Substitutions in a minibinder against a Muribaculaceae periplasmic heavy metal sensor

Our starting design is a helical minibinder of 81 residues: MSSPEKRFEELKAEAHEVLRDFYQLIMAGQLKGNKSLAEEAKELIKEFKELLKEVEDPELREKIREQIDILEFVKDVLENA

Its target is a periplasmic heavy metal sensor from Muribaculaceae, or possibly one domain of it: MHLRLCFIALFAISVATSAAQQLNEEDRNRYINEIREYKHEFLTKELSLSKEQQRDFFPAYDEMEDRVLRIGTDTRELERQVSENAAASDVEIEAAATAVYNQKLKEGEIETEYLEKFKSILSPRQLLSLKNAEKKFTQQLLRHHRRLSRERHEEGRRGPNR

Folding the sequences together gives this model.
């Protein structure tokens, strides 16, 4: 999956520059899909998923993740709208504040909705380990992006300079 | 004042939430203008650096530095997005 890691690295570098602001929808969707495929491979290895488990689990997992992302996306849009509009009504401002206060709770409620489905696919140990596997994935993804960003910054140097 | 190990676990839990939020911003395409998450990362970096001053154990010091390095990357990306 080296090509998928290359796309993730290119996106992380683009985000570190203003060029990321100009990604078109197709390139952003491709990058998001590559991150998901990398995440599927990581979780498969970390949880030792069988082929049958992969087939049943990942469609449900991606659906859950999309719904969780929608909560955060909508909340941040509400915040942006009121922060950019000095004429925002008290009702609009209160709605944005309520969404901010409720965001993590609503995300957790969505994740809990999928628990029964995950119990039917994963072993109890795999299910218990899922949250830690997700934390490991995020750390590893960001370590890779950080390392690639540093290597680009150090590009052109002839050697250590002490 | 709790033990350095307990304090590290508290800060690491907060860092996990910042990293999770950053991942969600990537997946949602919403990195631009999220100054509040950048400020959260900055405050955690400060707290980890203060903890690092109190820690002599090489293994714990390395774990603290790893969190600082990842959070610095997150902060830099958000500030430049």
């Amino acid at each position: 999956m080296h090509l998928r890691l290359c796309f993730i690295a290119l996106f992380a570098i683009s985000v570190a520059t203003s060029a990321a602001q100009q990604l078109n929808e197709e390139d952003r969707n491709r990058y998001i899909n590559e991150i998901r495929e990398y995440k599927h491979e990581f979780l498969t290895k970390e949880l030792s998923l069988s082929k049958e488990q992969q087939r049943d689990f990942f469609p449900a997992y991606d659906e859950m993740e999309d719904r969780v992302l929608r909560i955060g996306t909508d909340t941040r849009e509400l915040e942006r709208q009121v922060s950019e509009n000095a004429a925002a009504s008290d009702v609009e401002i209160e709605a944005a504040a309520t969404a901010v206060y409720n965001q993590k709770l609503k995300e957790g409620e969505i994740e809990t909705e999928y628990l029964e489905k995950f119990k039917s696919i994963l072993s109890p140990r795999q299910l218990l380990s899922l949250k830690n596997a997700e934390k490991k994935f995020t750390q590893q993804l960001l370590r890779h992006h950080r390392r690639l960003s540093r290597e680009r910054h150090e590009e052109g140097r002839r050697g250590p300079n002490r | 004042m709790s033990s350095p190990e307990k304090r590290f676990e508290e800060l690491k839990a907060e860092a996990h939430e910042v990293l999770r939020d950053f991942y969600q911003l990537i997946m949602a395409g919403q990195l631009k203008g999220n100054k509040s998450l950048a400020e959260e990362a900055k405050e955690l970096i400060k707290e980890f650096k203060e903890l690092l001053k109190e820690v002599e154990d090489p293994e714990l010091r390395e774990k603290i530095r790893e969190q600082i390095d990842i959070l610095e990357f997150v902060k830099d990306v958000l500030e430049n997005a």

All structures and binding outcomes here come from computation, not measurement.

The binder's first helix lays Leu19, Phe22, Tyr23 and Met27 against a hydrophobic surface that includes target Ile35, Leu69, Phe137, Leu141 and Leu142, while binder Arg20 and Asp21 form salt bridges. The following loop reaches target Thr73 and Arg76, and the third helix runs along the target from Leu142 to Ser149. Each mutant is made from, and compared with, the best design so far, the incumbent.

1. Could you say whether asparagine in place of Gln67, with tryptophan in place of Ile70, favours binding? On the third helix, Gln67 grazes target Gln139, and Ile70 rests on target Leu142 and Arg143. No, the prediction is strongly unfavourable. Asn67 has no lasting contact, Trp70 only brushes target Leu142 and Arg146, and binder Glu66 loses its salt bridge to target Arg143. The indole may be too bulky here, though either substitution could contribute.

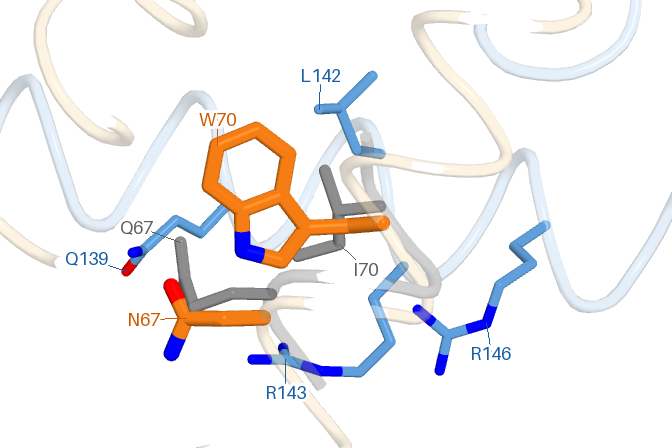
Tryptophan in place of Ile70 and asparagine in place of Gln67 near target Gln139, Leu142 and Arg143, with old side chains gray, new ones orange and target residues blue. Dashes in these pictures mark polar contacts in a single prediction; the text follows the consensus of the predictions, so the two can differ.

2. Does tyrosine in place of Gln30 compromise recognition of the target? This loop glutamine lies against target Thr73 and Arg76, hydrogen bonding to the threonine's backbone and to the arginine. Yes, predicted recognition suffers. Tyr30 gives up those contacts to lean on target Glu77, which is probably poor compensation for well-placed hydrogen bonds.

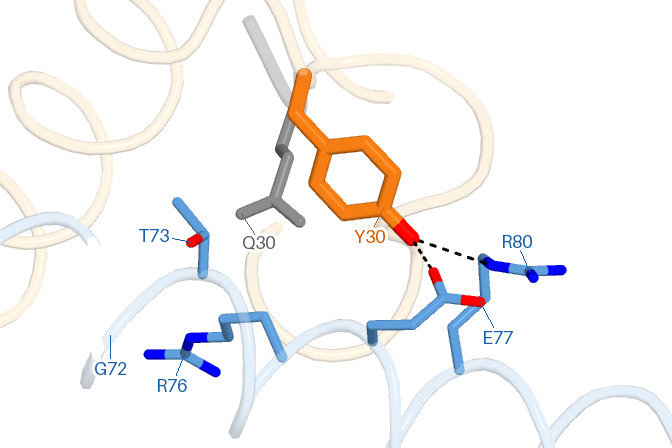
Tyrosine in place of Gln30, with target Thr73, Arg76 and Glu77.

3. Would phenylalanine in place of Tyr23, with valine in place of Ile70, loosen the binder's hold? Tyr23, on the first helix, hydrogen bonds to target Glu65 and meets target Phe137 and Leu141; Ile70 covers target Leu142 and Arg143. Yes, the modelled hold is far weaker. Phe23 keeps only target Leu141, Val70 keeps only target Leu142, and the binder shifts, parting its Phe22 from target Leu142 and its Met27 from target Ile35. Removing just a hydroxyl and a methylene seems enough to unseat it.

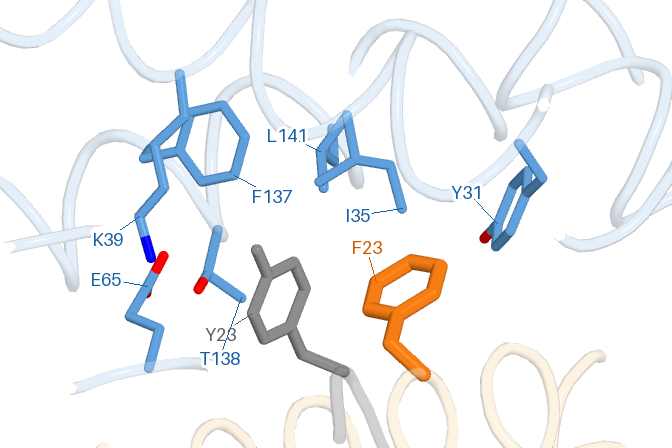
Phenylalanine in place of Tyr23, with target Glu65, Phe137 and Leu141.

4. What is the binding outcome of tyrosine in place of Leu25 and aspartate in place of Phe73? Leu25, on the first helix, touches target Arg76; Phe73, on the third, spans target His145, Arg146 and Ser149. A predicted reduction. Tyr25 still touches the same arginine, while Asp73 trades the ring's packing for a salt bridge with target Arg146, and binder Gln30 leaves target Thr73. An exposed charge pair may be worth less than the surface a ring buries.

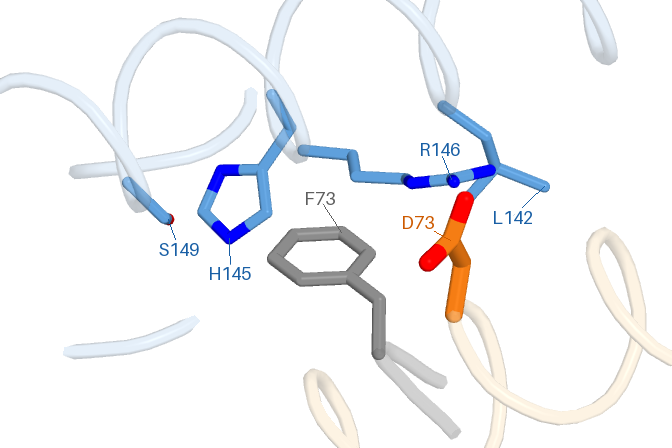
Aspartate in place of Phe73, with target His145, Arg146 and Ser149.

5. What do glutamine in place of Phe73 and tyrosine in place of Val77 do to affinity? Phe73 lies across target His145, Arg146 and Ser149, while Val77, a turn further on, has no regular partner. They lower the computed affinity. Gln73 meets target Leu142 and Arg146 and Tyr77 reaches target His145, but binder Leu19 comes off target Leu142. Apparently a ring at 77 does not make up for one lost at 73.

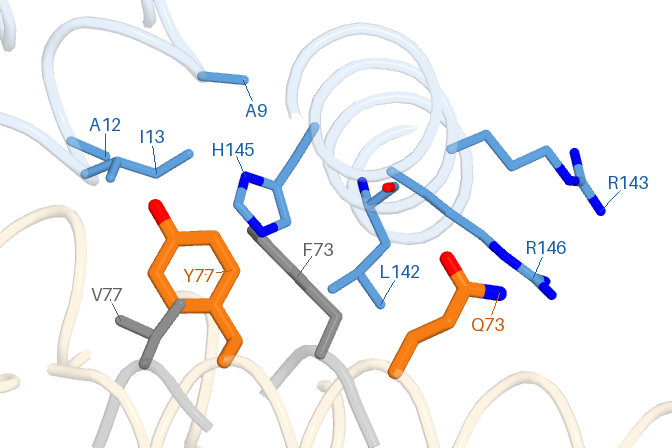
Glutamine in place of Phe73 and tyrosine in place of Val77, with target Leu142, His145 and Arg146.

6. Would you call asparagine in place of Gln24, with threonine in place of Val74, a favourable change? Gln24, on the first helix, rests on target Leu69; Val74, on the third, skims target Leu142. No, it is predicted to be unfavourable. Both contacts survive, but binder Leu19 leaves target Gln139, and binder Gln30 loses part of its grip on target Thr73 and Arg76. The cost may be indirect, since the local contacts do not explain it.

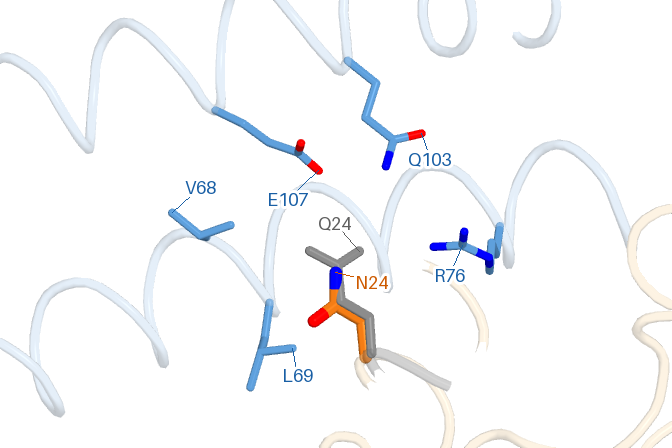
Asparagine in place of Gln24, with target Val68, Leu69 and Arg76.

7. Does tryptophan in place of Ala28 compromise recognition? This alanine ends the first helix, just within reach of target Thr73 and Arg76. Yes, severely, in the prediction. The mutant cannot be placed on the target with any confidence, so we have no new contacts to inspect. Plausibly there is no room for so large a ring.

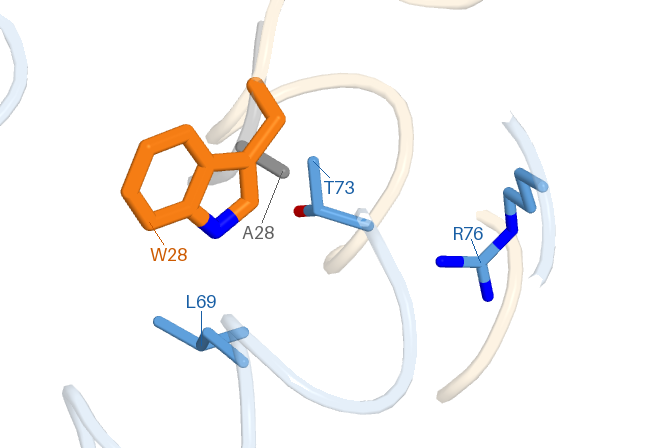
Tryptophan in place of Ala28, with target Leu69, Thr73 and Arg76.

8. Would methionine in place of Ile26 and tyrosine in place of Phe73 weaken the hold? Ile26, on the first helix, touches target Tyr31, and Phe73 covers target His145, Arg146 and Ser149. Unlikely; the hold is expected to tighten, and this mutant becomes the incumbent. Met26 lies against target His145, while Tyr73 preserves the old ring's contacts. A flexible methionine may settle better beside an intact aromatic contact, but we cannot divide the credit.

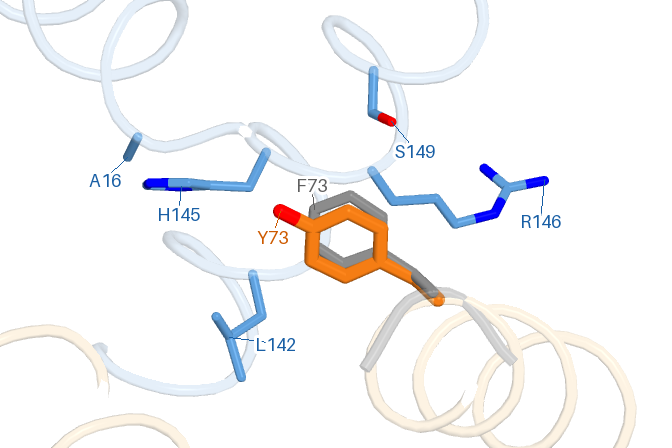
Tyrosine in place of Phe73, with target His145, Arg146 and Ser149.

9. What happens to binding with threonine in place of His16, a first-helix residue that leans on target Lys135? It is predicted to fall. Thr16 still meets that lysine, so the contacts offer no clear explanation. Perhaps a short, beta-branched side chain covers less surface or suits the helix less well.

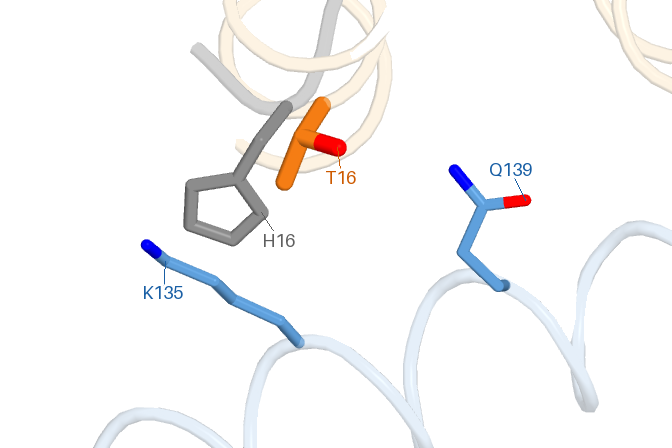
Threonine in place of His16, with target Lys135 and Gln139.

10. What does phenylalanine in place of Gly29 do to affinity? This loop glycine makes only glancing contact with target Arg28. It raises the predicted affinity, and we carry it forward. Phe29 nestles against target Arg28, Tyr31 and Ile32, and binder His16 gains contact with target Gln139. The ring probably buries nonpolar surface that glycine leaves uncovered.

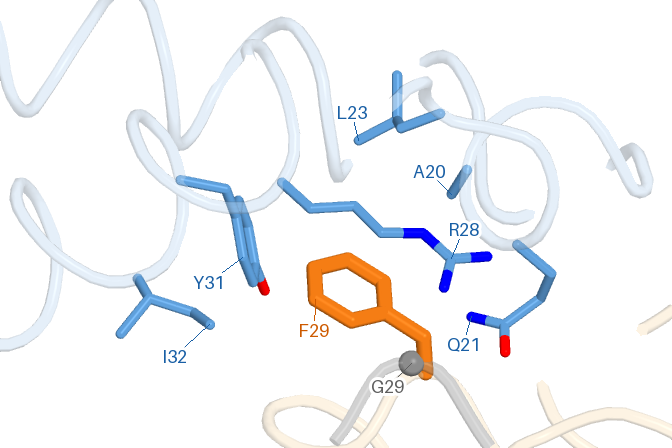
Phenylalanine in place of Gly29, with target Arg28, Tyr31 and Ile32.

11. Could you say whether aspartate in place of Glu66 is favourable? In the incumbent, this third-helix glutamate hardly reaches target Arg143. The prediction is about neutral, so the incumbent stays. Asp66 does form a salt bridge with that arginine, but the cost of taking water away from the charges may cancel the gain.

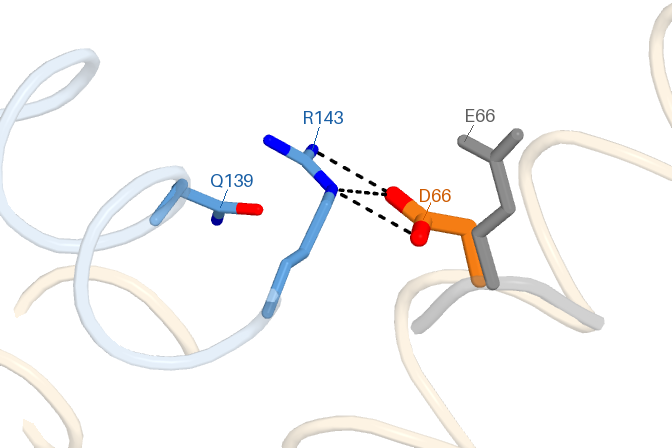
Aspartate in place of Glu66, with target Gln139 and Arg143.

12. Does glycine in place of Phe29, with glutamate in place of Asp69, compromise recognition? Phe29 sits on target Arg28, Tyr31 and Ile32, and Asp69, on the third helix, touches target Arg146. Yes, modelled recognition declines. Glu69 adds a salt bridge to that arginine, but Gly29 merely grazes target Arg28. Since the phenylalanine helps on its own in mutant 10, its removal is the likely cause.

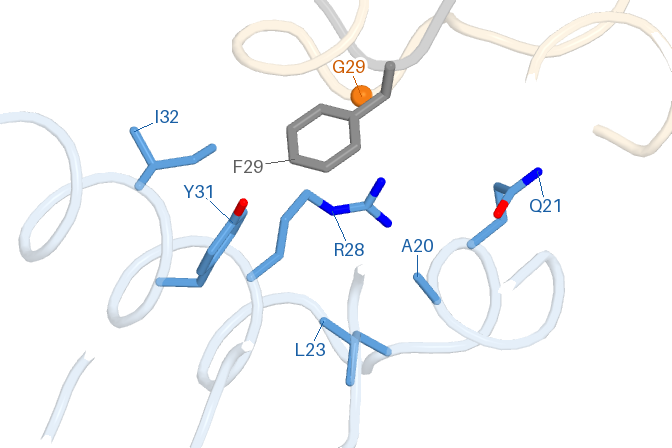
Glycine in place of Phe29, with target Arg28, Tyr31 and Ile32.

13. Would valine in place of Tyr23 and leucine in place of Tyr73 compromise the hold? Tyr23 now lies among target Ile35, Phe137 and Leu141, and Tyr73 against target His145 and Arg146. Yes, a weaker hold is expected. Leu73 keeps its partners, while Val23 touches target Leu141 and Leu142 but no longer target Ile35 or Phe137. Being hydrophobic may not suffice without the reach of a ring.

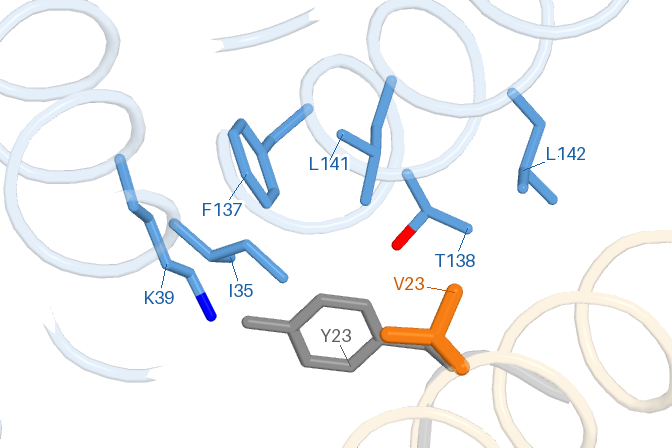
Valine in place of Tyr23, with target Ile35, Phe137, Leu141 and Leu142.

14. What is the outcome of glutamate in place of Ile70 and tyrosine in place of Val77? Ile70 rests on target Leu142 and Arg143, and Val77 now touches target Val15. A large reduction in predicted binding. Glu70 pairs with target Arg143 but abandons target Leu142, Tyr77 moves to target His145, and the first helix loses contacts with target Gln139 and Ile35. A charge beside that leucine is a plausible culprit, though Tyr77 also appears in the weakened mutant 5.

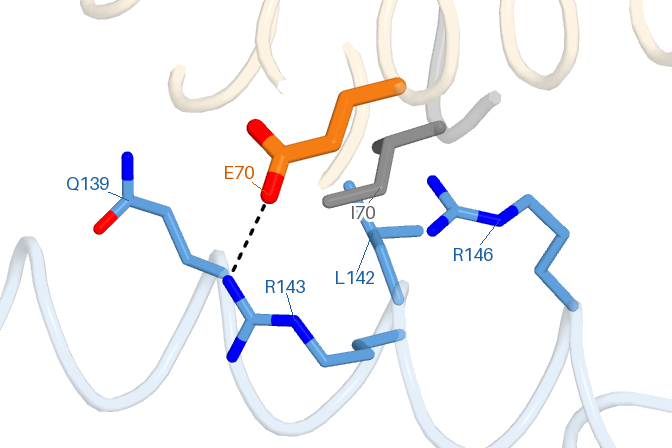
Glutamate in place of Ile70, with target Leu142 and Arg143.

15. What do lysine in place of Gln24 and glutamine in place of Glu40 do to affinity? Gln24 now only brushes target Val68, Leu69 and Arg76; Glu40, on the second helix, has no consistent target contact. Nothing meaningful; computed affinity holds steady, and the incumbent remains. Gln40 stays unengaged. Lys24 meets target Leu69 and forms a salt bridge with target Glu107, but sits near the like charge of target Lys104, and binder Arg20 loses its own bridge to that glutamate. It looks like an even trade.

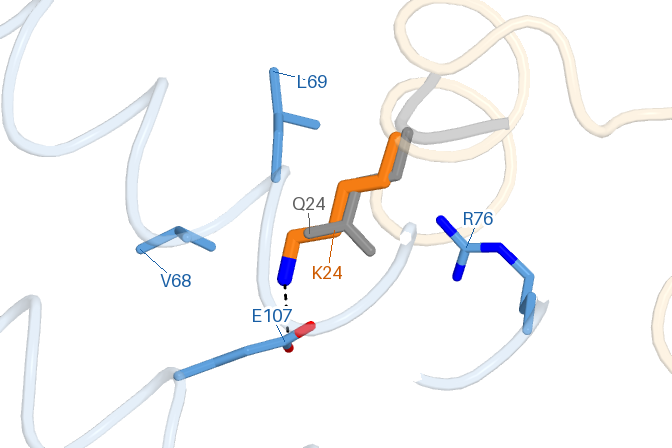
Lysine in place of Gln24, with target Leu69 and Glu107.

16. Would you judge lysine in place of His16, with threonine in place of Leu19, favourable? On the first helix, His16 touches target Lys135 and Gln139, and Leu19 target Gln139 and Leu142. No, predicted binding is far poorer. Lys16 hydrogen bonds to target Asn132 and Thr19 to target Gln139, and contact with target Lys135 and Leu142 persists. The new bonds may not repay the loss of leucine's nonpolar bulk, though the lysine could share the blame.

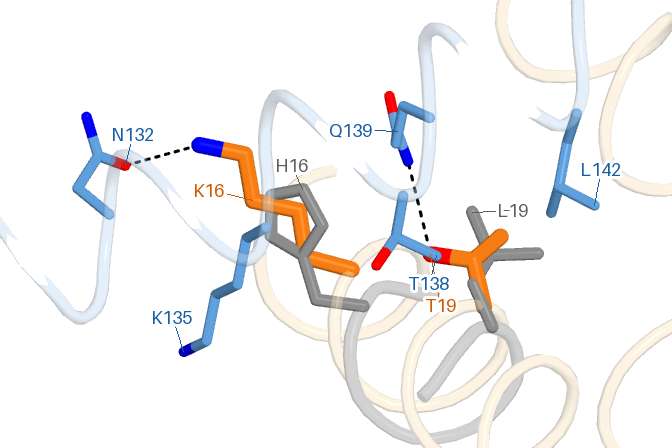
Threonine in place of Leu19 and lysine in place of His16, with target Asn132, Lys135, Gln139 and Leu142.

17. Do asparagine in place of His16 and glutamate in place of Gln30 compromise recognition? His16 lies against target Lys135 and Gln139, while Gln30 hydrogen bonds with target Gln21, Thr73 and Arg76. No, predicted recognition improves, and both are kept. Asn16 stays on target Lys135 and hydrogen bonds to target Gln139. Glu30 still hydrogen bonds with target Gln21 and Thr73, and forms salt bridges with target Arg76 and Arg80. A negative charge in glutamine's shape probably suits these arginines, although neither substitution is tested alone.

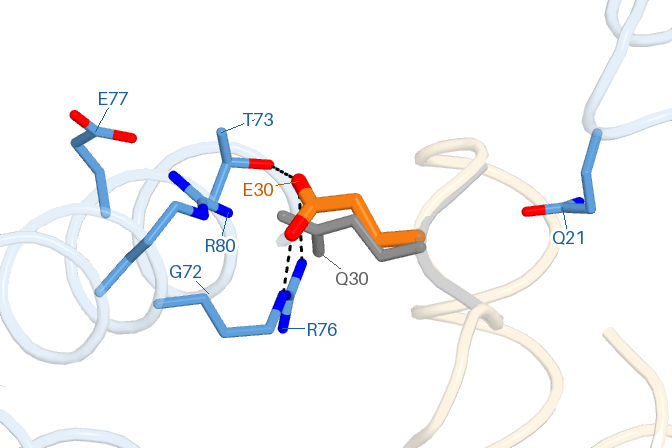
Glutamate in place of Gln30, with target Gln21, Thr73, Arg76 and Arg80.

Mutant 17 is the best design overall, carrying Asn16, Met26, Phe29, Glu30 and Tyr73. Its interface is modelled with confidence, and it is predicted to bind far better than the start. Here is its sequence: MSSPEKRFEELKAEANEVLRDFYQLMMAFELKGNKSLAEEAKELIKEFKELLKEVEDPELREKIREQIDILEYVKDVLENA

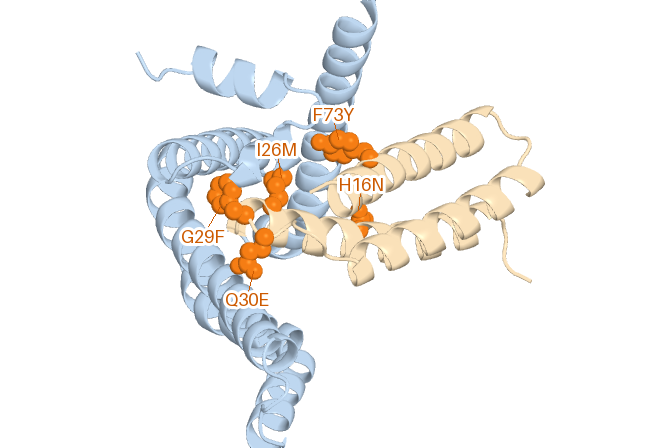
The final complex, with the target pale blue, the binder pale orange and the side chains that differ from the start as orange spheres.

So what does this target want from a binder? The predictions favour a nonpolar centre, with binder Leu19 and Ile70 against target Leu142, and binder Tyr23 and Met27 on the surface formed by target Ile35, Leu69, Phe137 and Leu141. They favour an aromatic ring at binder position 29, over target Arg28, Tyr31 and Ile32, and another at 73, along target His145 and Arg146, with tyrosine there accompanied by methionine at 26. Among the binder's polar positions, they favour glutamate at 30, facing target Arg76 and Arg80, together with asparagine at 16, facing target Gln139. Many of these preferences rest on paired substitutions, and the ring at 29 is the only gain shown in isolation.

The predictions discourage tryptophan at binder position 28, tyrosine at 30 and threonine at 16, and every mutant that replaces Leu19, Tyr23 or Ile70, or removes the ring at 73, fares worse. Above all, they argue against giving up nonpolar packing for a salt bridge or hydrogen bond, and favour polar contacts that leave that packing in place.